Side-chain recognition of a c-type cytochrome by a minibinder

The target was a c-type cytochrome from an unclassified Neptuniibacter, or possibly one domain of that protein.

Target sequence: MKLKMKLPLLVLPLLLGEAVYADSQATYQQKCMACHDNGVAGAPKMTDRGAWTARLAERGIEGLYTSALKGRKAMPPKGACFDCSDEQIKRVVDFMVKGN

Starting minibinder, 76 residues: SPMQDFLQRFWITLVSVGVSVETKREILKEAEEKVREHPEYKEPLKVLMTYLLNADIPAMTPEMKKLVREALKRIQ

Folding the sequences together gives this model.
């Protein structure tokens, strides 16, 4: 007996969300982790959820995007990822702000 | 990539207050060598060096900014 498996239309957004998350995690690990895991030069650590909550409250998500895209203090423009698009940078910022 | 690995090491070295000026001189010299050997390093390093000169970074003392300005001239 052949079991017919249909992928419902509602499952497609979940698959896209997992692909975006995986891309952001890989980008974080390859481009951001060197500073944001260890707090280099005052970088907010990935594990310090209070630091991200405070920054989000102070500057909003758009302020955090601007900081990442243009640089702020010891964070260089795009975290020195010169082959990252603006959209990739914004997705990594979302990933870091939300935590997991 | 070897370029991304170097750019990260370059950045971390220069913005770290606990790293000696001598070690920072060495990585600036290495960056100049990378640009000579691999022209694709030029634009990323120009961006990073320019940012170092203009941003509020504690490790960027007047002495360090002078060294970065000189390195930036040599890779342009």
């Amino acid at each position: 007996m052949k079991l017919k498996m249909k992928l419902p239309l509602l499952v497609l957004p979940l698959l896209l969300g997992e692909a975006v998350y995986a891309d952001s995690q890989a980008t974080y690990q390859q481009k951001c982790m060197a500073c944001h895991d260890n707090g280099v030069a005052g970088a907010p650590k990935m594990t310090d959820r209070g630091a991200w909550t405070a920054r989000l409250a102070e500057r909003g998500i758009e302020g955090l995007y601007t900081s990442a895209l243009k640089g702020r203090k010891a964070m260089p423009p795009k975290g020195a990822c010169f082959d990252c698009s603006d959209e990739q940078i914004k997705r990594v910022v979302d990933f870091m702000v939300k935590g997991n | 990539s070897p370029m991304q690995d170097f750019l990260q090491r370059f950045w971390i070295t220069l913005v770290s207050v606990g790293v000696s000026v001598e070690t920072k001189r060495e990585i600036l010299k290495e960056a100049e060598e990378k640009v000579r050997e691999h022209p694709e390093y030029k634009e990323p390093l120009k961006v990073l060096m320019t940012y170092l000169l203009n941003a509020d970074i504690p490790a960027m003392t007047p002495e360090m900014k002078k060294l970065v300005r000189e390195a930036l001239k040599r890779i342009q």

The site on the target comprised the helical residues Gln30, Lys31, Ala34, Cys35 and Lys70, together with loop residues Val40, Ala41, Gly71 to Pro77, and Gly79 to Phe82. The binder faced it mainly with helices 1 and 3. All structures and binding effects were predicted from computer models, and none was measured.

Each variant was compared with its parent, the best design up to that point. Substituted residues always belong to the binder, and the partners they contact belong to the target.

1. Val15Ile lengthened a helix 1 side chain that lay against target Ala41 and Ala74. Compared with the parent, it produced looser predicted binding and was dropped. Ile15 kept Ala41 but lost Ala74, and binder Ile12 came away from Val40. Valine apparently fitted between the alanines with little room for another carbon.

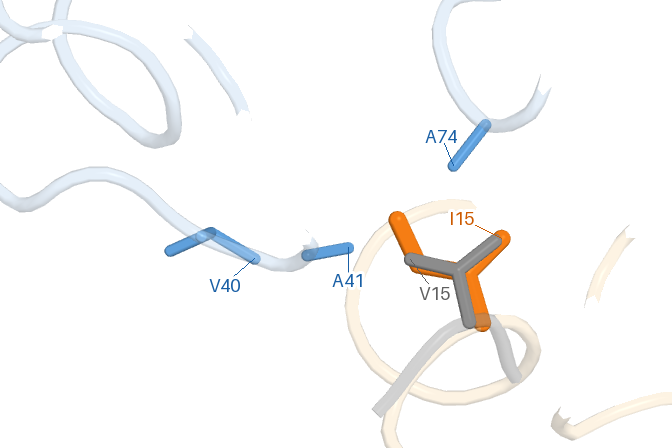
Val15Ile near target Val40, Ala41 and Ala74, with the old side chain gray, the new one orange and target residues blue. Each close-up shows one of several predicted models, with close polar atoms joined by dashes; the text counts only contacts that most of the models share.

2. Val15Leu+Asp56Gln replaced the same valine and a loop aspartate that grazed target Lys73. The modelled interface was plausibly much less stable, and the parent stood. Leu15 held only Ala41, Gln56 found no lasting partner, and binder Ile12 and Ile57 lost Val40 and Lys73, respectively. The changes around position 15 resembled those with isoleucine, although removing a negative charge near the lysine may also have contributed.

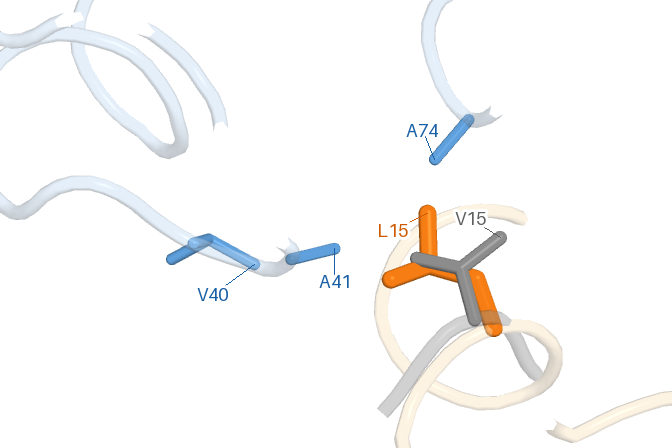
Val15Leu, shown with target Val40, Ala41 and Ala74.

3. Ile12Leu+Leu48Ile exchanged isomers at two positions. Ile12, in helix 1, had rested on target Ala34, Cys35 and Val40, and Leu48, in helix 3, on Pro76, Ala80 and Phe82. The predicted effect on binding was strongly detrimental, and the pair was discarded. The binder could no longer be placed with confidence. Since size and hydrophobicity were conserved, the position of the side-chain branch probably mattered at one or both sites.

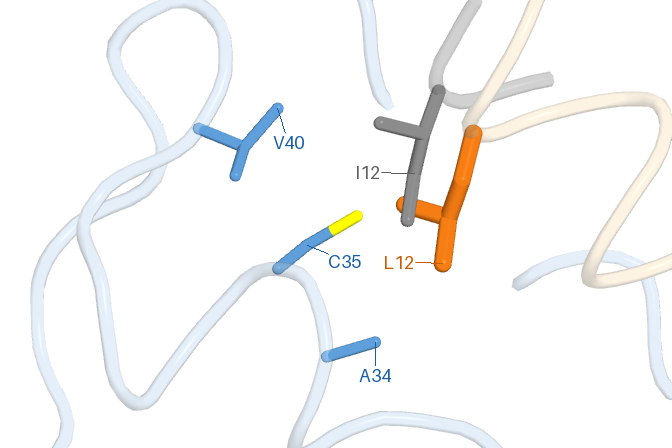
Ile12Leu, shown with target Ala34, Cys35 and Val40.

4. Asp56Trp put a large aromatic group in place of the loop residue that brushed target Lys73. It produced predicted binding about equivalent to that of the parent, which was retained. Trp56 only skimmed Lys73 and Ala74, while binder Gln4 lost Lys31. Position 56 seemed to lie at the rim, where bulk was tolerated but found little to bury, and the aspartate's charge appeared dispensable.

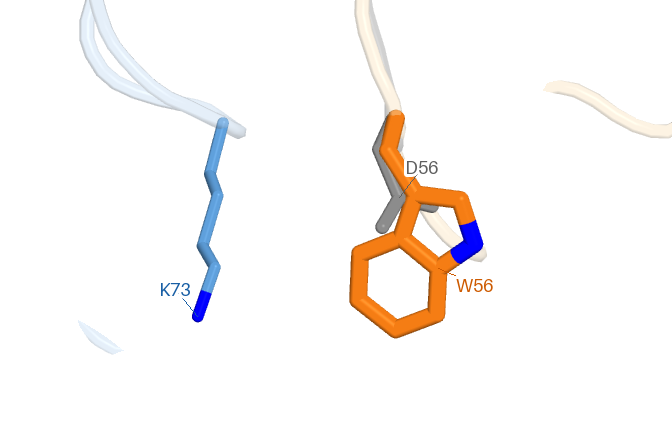
Asp56Trp, shown with target Lys73.

5. Leu7Ile+Pro44Val changed residues in helices 1 and 3 that both leaned on target Phe82. The modelled interface was plausibly more stable, and this variant became the parent. Val44 stayed on Phe82, whereas Ile7 left it and made only slight contact with Ala80. These contacts did not explain the gain. Replacing proline restores a backbone NH and might have steadied helix 3, but neither substitution was tested alone.

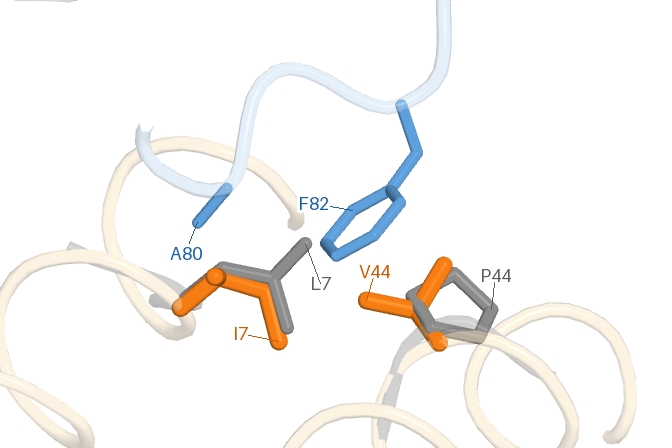
Pro44Val and Leu7Ile, shown with target Ala80 and Phe82.

6. Leu48Tyr introduced a phenol ring where leucine had met target Pro76, Ala80 and Phe82. Its computed effect on binding was strongly detrimental, so leucine stayed. Tyr48 kept those partners and added packing and a backbone hydrogen bond at Pro77. Binder Gln4 also bonded to the Ala80 backbone, and Ile7 reached Phe82. Farther along helix 1, however, Gln8 lost its hydrogen bond to Gln30, Ile12 lost Val40, and Val15 lost Ala74. The larger ring may have levered that helix away from its seat, at a cost the new contacts could not repay.

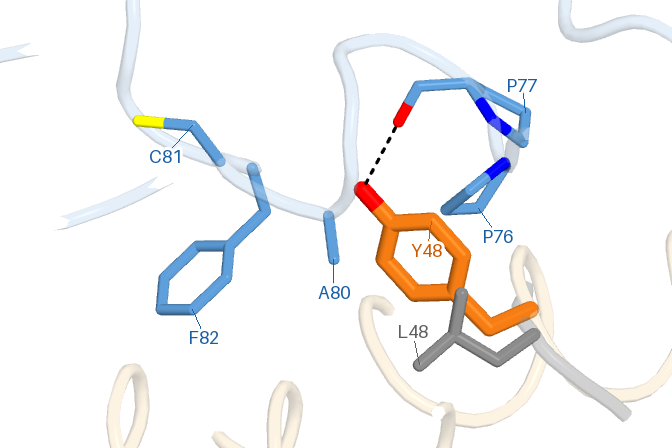
Leu48Tyr, shown with target Pro76, Pro77, Ala80, Cys81 and Phe82.

7. Ile12Lys brought a positive charge to the position covering target Ala34, Cys35 and Val40. Relative to the parent, it produced much looser predicted binding and was not kept. Lys12 retained only Val40. A flexible chain ending in an ammonium group was probably a poor match for a nonpolar patch that a compact, branched residue had covered.

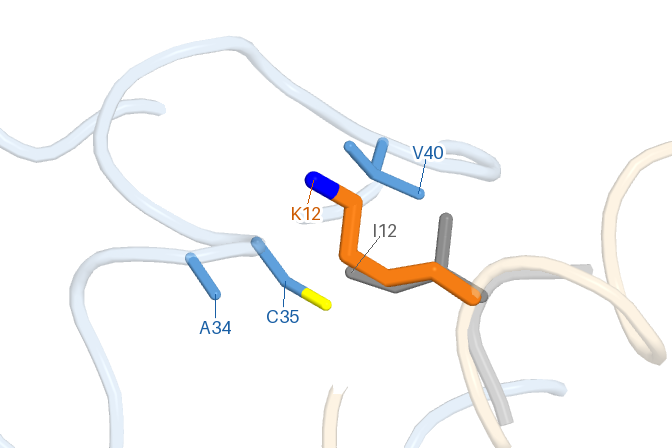
Ile12Lys, shown with target Ala34, Cys35 and Val40.

8. Tyr51Gly removed a helix 3 side chain from the target's long loop. The tyrosine had packed against Gly71, Lys73, Met75, Pro76 and Pro77 and formed hydrogen bonds to the backbone of Arg72, Lys73 and Met75. The predicted interface was plausibly far less stable, and the parent was unchanged. No reliable binding orientation emerged. The tyrosine had likely served as an anchor, though glycine could also have weakened the helix.

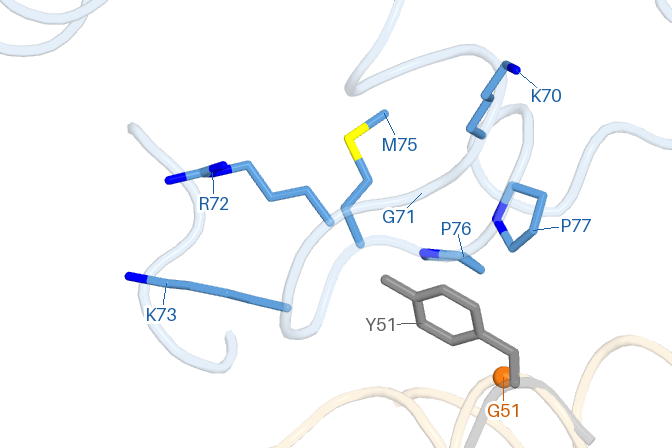
Tyr51Gly, shown with target Lys70 to Lys73 and Met75 to Pro77.

9. Tyr51Val offered the same target loop a short hydrophobic group in place of the phenol. The predicted effect on binding was again strongly detrimental, and tyrosine remained. As with glycine, the position of the binder was uncertain. Hydrophobicity alone seemed insufficient, since valine has neither the reach of the ring nor a hydroxyl for bonding to the loop backbone.

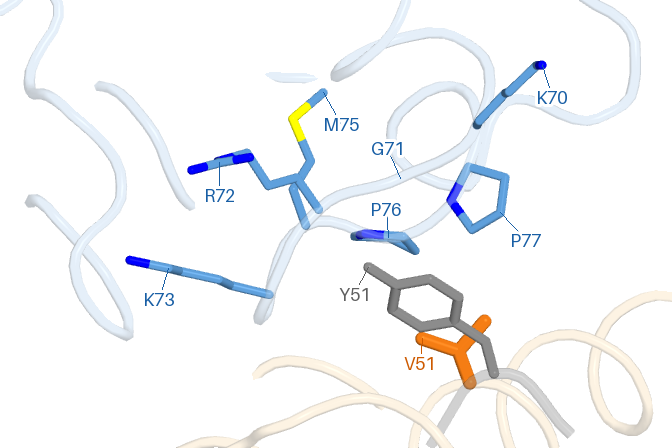
Tyr51Val, shown with target Lys70 to Lys73 and Met75 to Pro77.

10. Gln8Leu+Ala55Pro replaced a helix 1 glutamine hydrogen-bonded to the backbone of target Gln30 and a loop alanine in glancing contact with Lys73. Against the parent, the pair produced looser predicted binding and was set aside. Leu8 made no hydrogen bond and only brushed Gln30, Lys31 and Ala34. Pro55 had no steady partner, and binder Tyr51 stopped packing on Lys73. Loss of the amide, a stiffened binder loop, or both could have been responsible.

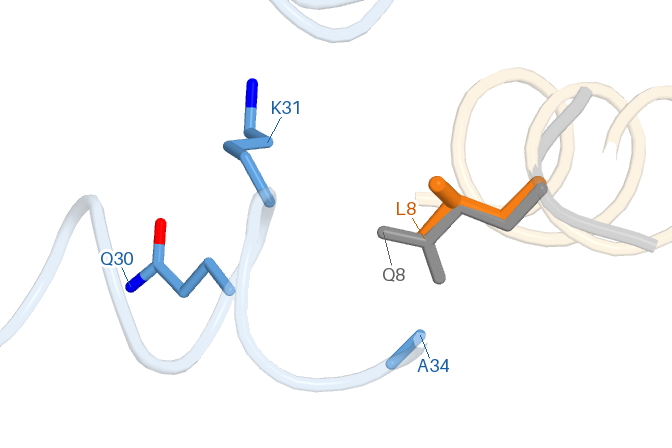
Gln8Leu, shown with target Gln30, Lys31 and Ala34.

11. Trp11Leu+Val47Leu altered a helix 1 tryptophan, which had covered target Ala74 and Pro76 and bonded to the Ala74 backbone, and a helix 3 valine that touched Phe82. The modelled interface was plausibly less stable, and neither substitution was carried forward. Leu11 kept only Pro76, and Leu47 made no consistent target contact. Leucine lacks the broad face and NH donor of indole, which offered one explanation, but the loss at Phe82 may have shared the cost.

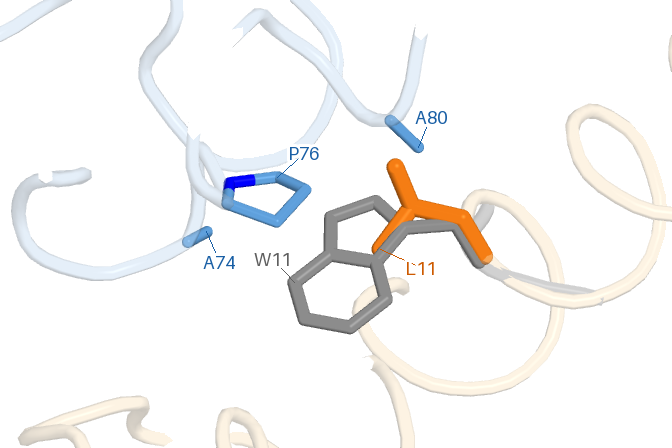
Trp11Leu, shown with target Ala74, Pro76 and Ala80.

12. Gln4Phe placed an aromatic ring near the start of helix 1, where glutamine had lain against target Lys31. Its predicted effect on binding was strongly favorable, and the variant became the parent. Phe4 kept Lys31 and extended to Ala80 and Cys81. Binder Gln8 gave up its hydrogen bond to Gln30, bonding instead to the Lys31 backbone and resting on Ala34. The ring probably buried nonpolar surface between the lysine's hydrocarbon chain and the neighboring target loop, bridging two parts of the site.

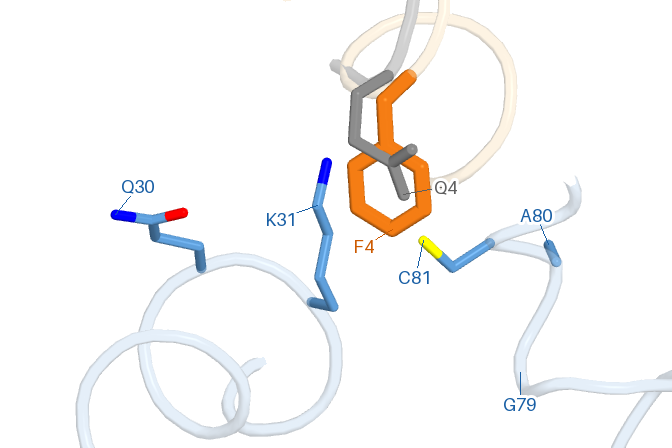
Gln4Phe, shown with target Gln30, Lys31, Gly79, Ala80 and Cys81.

13. Val15Leu+Ser16Trp enlarged both the valine between target Ala41 and Ala74 and the adjacent loop serine, which had grazed Val40. Compared with the parent, it produced much looser computed binding and was discarded. Trp16 packed against Val40, but Leu15 kept only Ala74. The tryptophan's own effect could not be separated out. Every larger residue tried at position 15 had surrendered one or the other alanine, suggesting a tight size limit.

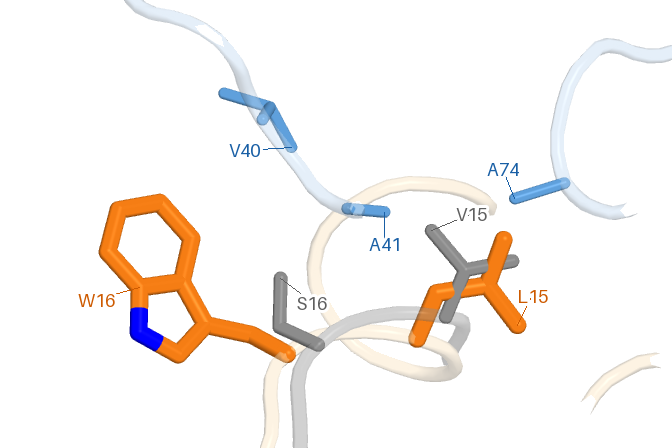
Val15Leu and Ser16Trp, shown with target Val40, Ala41 and Ala74.

14. Tyr51Asp substituted a short carboxylate for the tyrosine that packed and hydrogen-bonded along the target loop from Gly71 to Pro77. The predicted interface was plausibly far less stable, and the parent stood. Asp51 touched only Pro77, and binder Leu48 lost Pro76 and Ala80. Nearby target Arg72 and Lys73 did not rescue the acid. Together with glycine and valine, this suggested that the loop called for a long ring able to pack and hydrogen-bond at once.

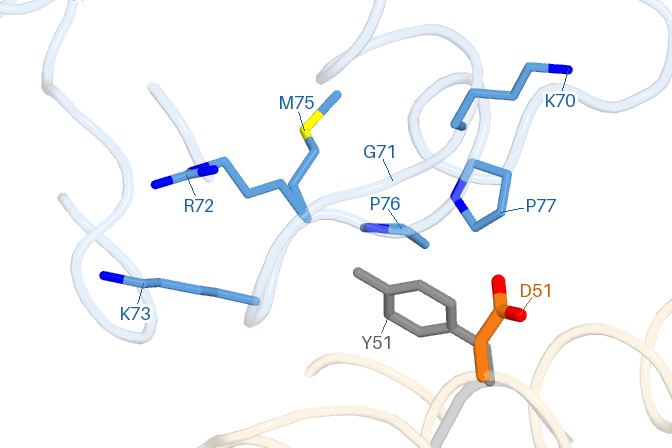
Tyr51Asp, shown with target Lys70 to Lys73 and Met75 to Pro77.

15. Ile7Pro changed a helix 1 residue that had only marginal contact with target Ala80. The computed effect on binding was strongly detrimental, and isoleucine was kept. Pro7 still grazed Ala80, but the binder shifted, with Phe4 losing Lys31 and Cys81 and Val15 losing Ala41. Proline cannot donate a helical backbone hydrogen bond, so it probably distorted the helix that held these side chains in place.

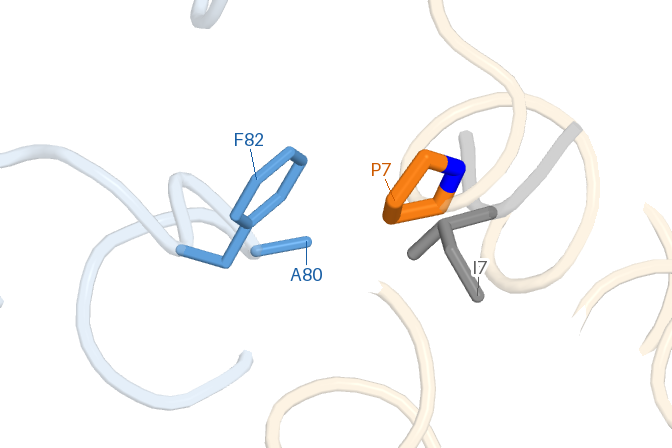
Ile7Pro, shown with target Ala80 and Phe82.

16. Gln8Phe replaced the glutamine that bonded to the backbone of target Lys31 and lay on Ala34. Relative to the parent, it produced much looser predicted binding and was not adopted. Phe8 packed on Ala34 and Cys35 without the hydrogen bond, while binder Phe4 lost Cys81, Ile12 lost Cys35, and Val15 lost Ala41. Like leucine, phenylalanine could offer the target backbone no polar partner, and its bulk may also have displaced helix 1.

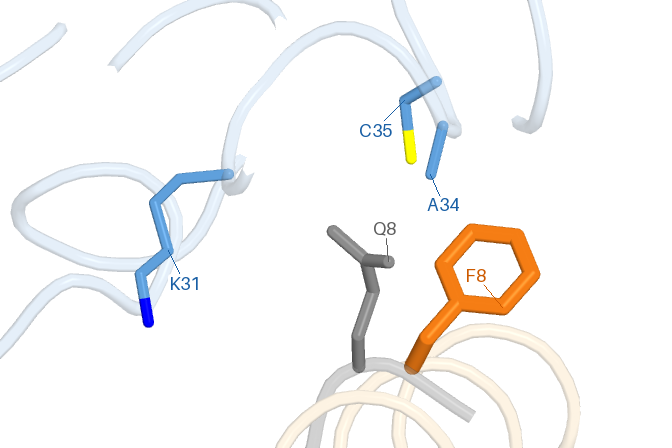
Gln8Phe, shown with target Lys31, Ala34 and Cys35.

The best design overall was variant 12, carrying Gln4Phe+Leu7Ile+Pro44Val. Its interface was modelled with confidence, and its predicted binding was much better than that of the starting design.

Final sequence: SPMFDFIQRFWITLVSVGVSVETKREILKEAEEKVREHPEYKEVLKVLMTYLLNADIPAMTPEMKKLVREALKRIQ

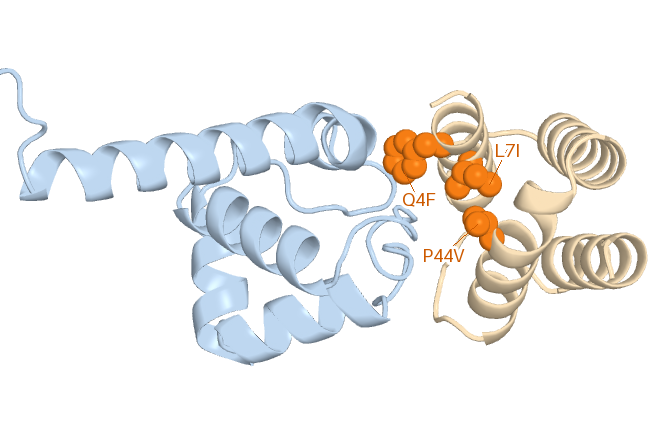
The final complex, with the target pale blue, the binder pale orange and the side chains that differ from the start as orange spheres.

Against this target, the predictions favored closely fitted nonpolar side chains combined with hydrogen bonds to the target backbone. On binder helix 3, they favored tyrosine at 51, lying along the Gly71 to Pro77 loop, and leucine at 48 against Pro76, Ala80 and Phe82. Valines at 44 and 47 completed the cover of Phe82, and Ile57 in the binder loop lay on Lys73 and Ala74. On helix 1, they favored phenylalanine at 4 to bridge Lys31, Ala80 and Cys81, a polar amide at 8, isoleucine at 12 over Cys35 and Val40, and a small valine at 15 between Ala41 and Ala74. Tryptophan at 11, bonded to the Ala74 backbone, also appeared preferable, though it was replaced only alongside another substitution.

The predictions argued against small or acidic residues at 51, added bulk at 15 or 48, lysine at 12, hydrophobic residues at 8, and proline within helix 1. Extra bulk at rim position 56 brought no predicted gain. An added aromatic ring was favored where it reached new target surface while leaving the rest of the interface largely seated.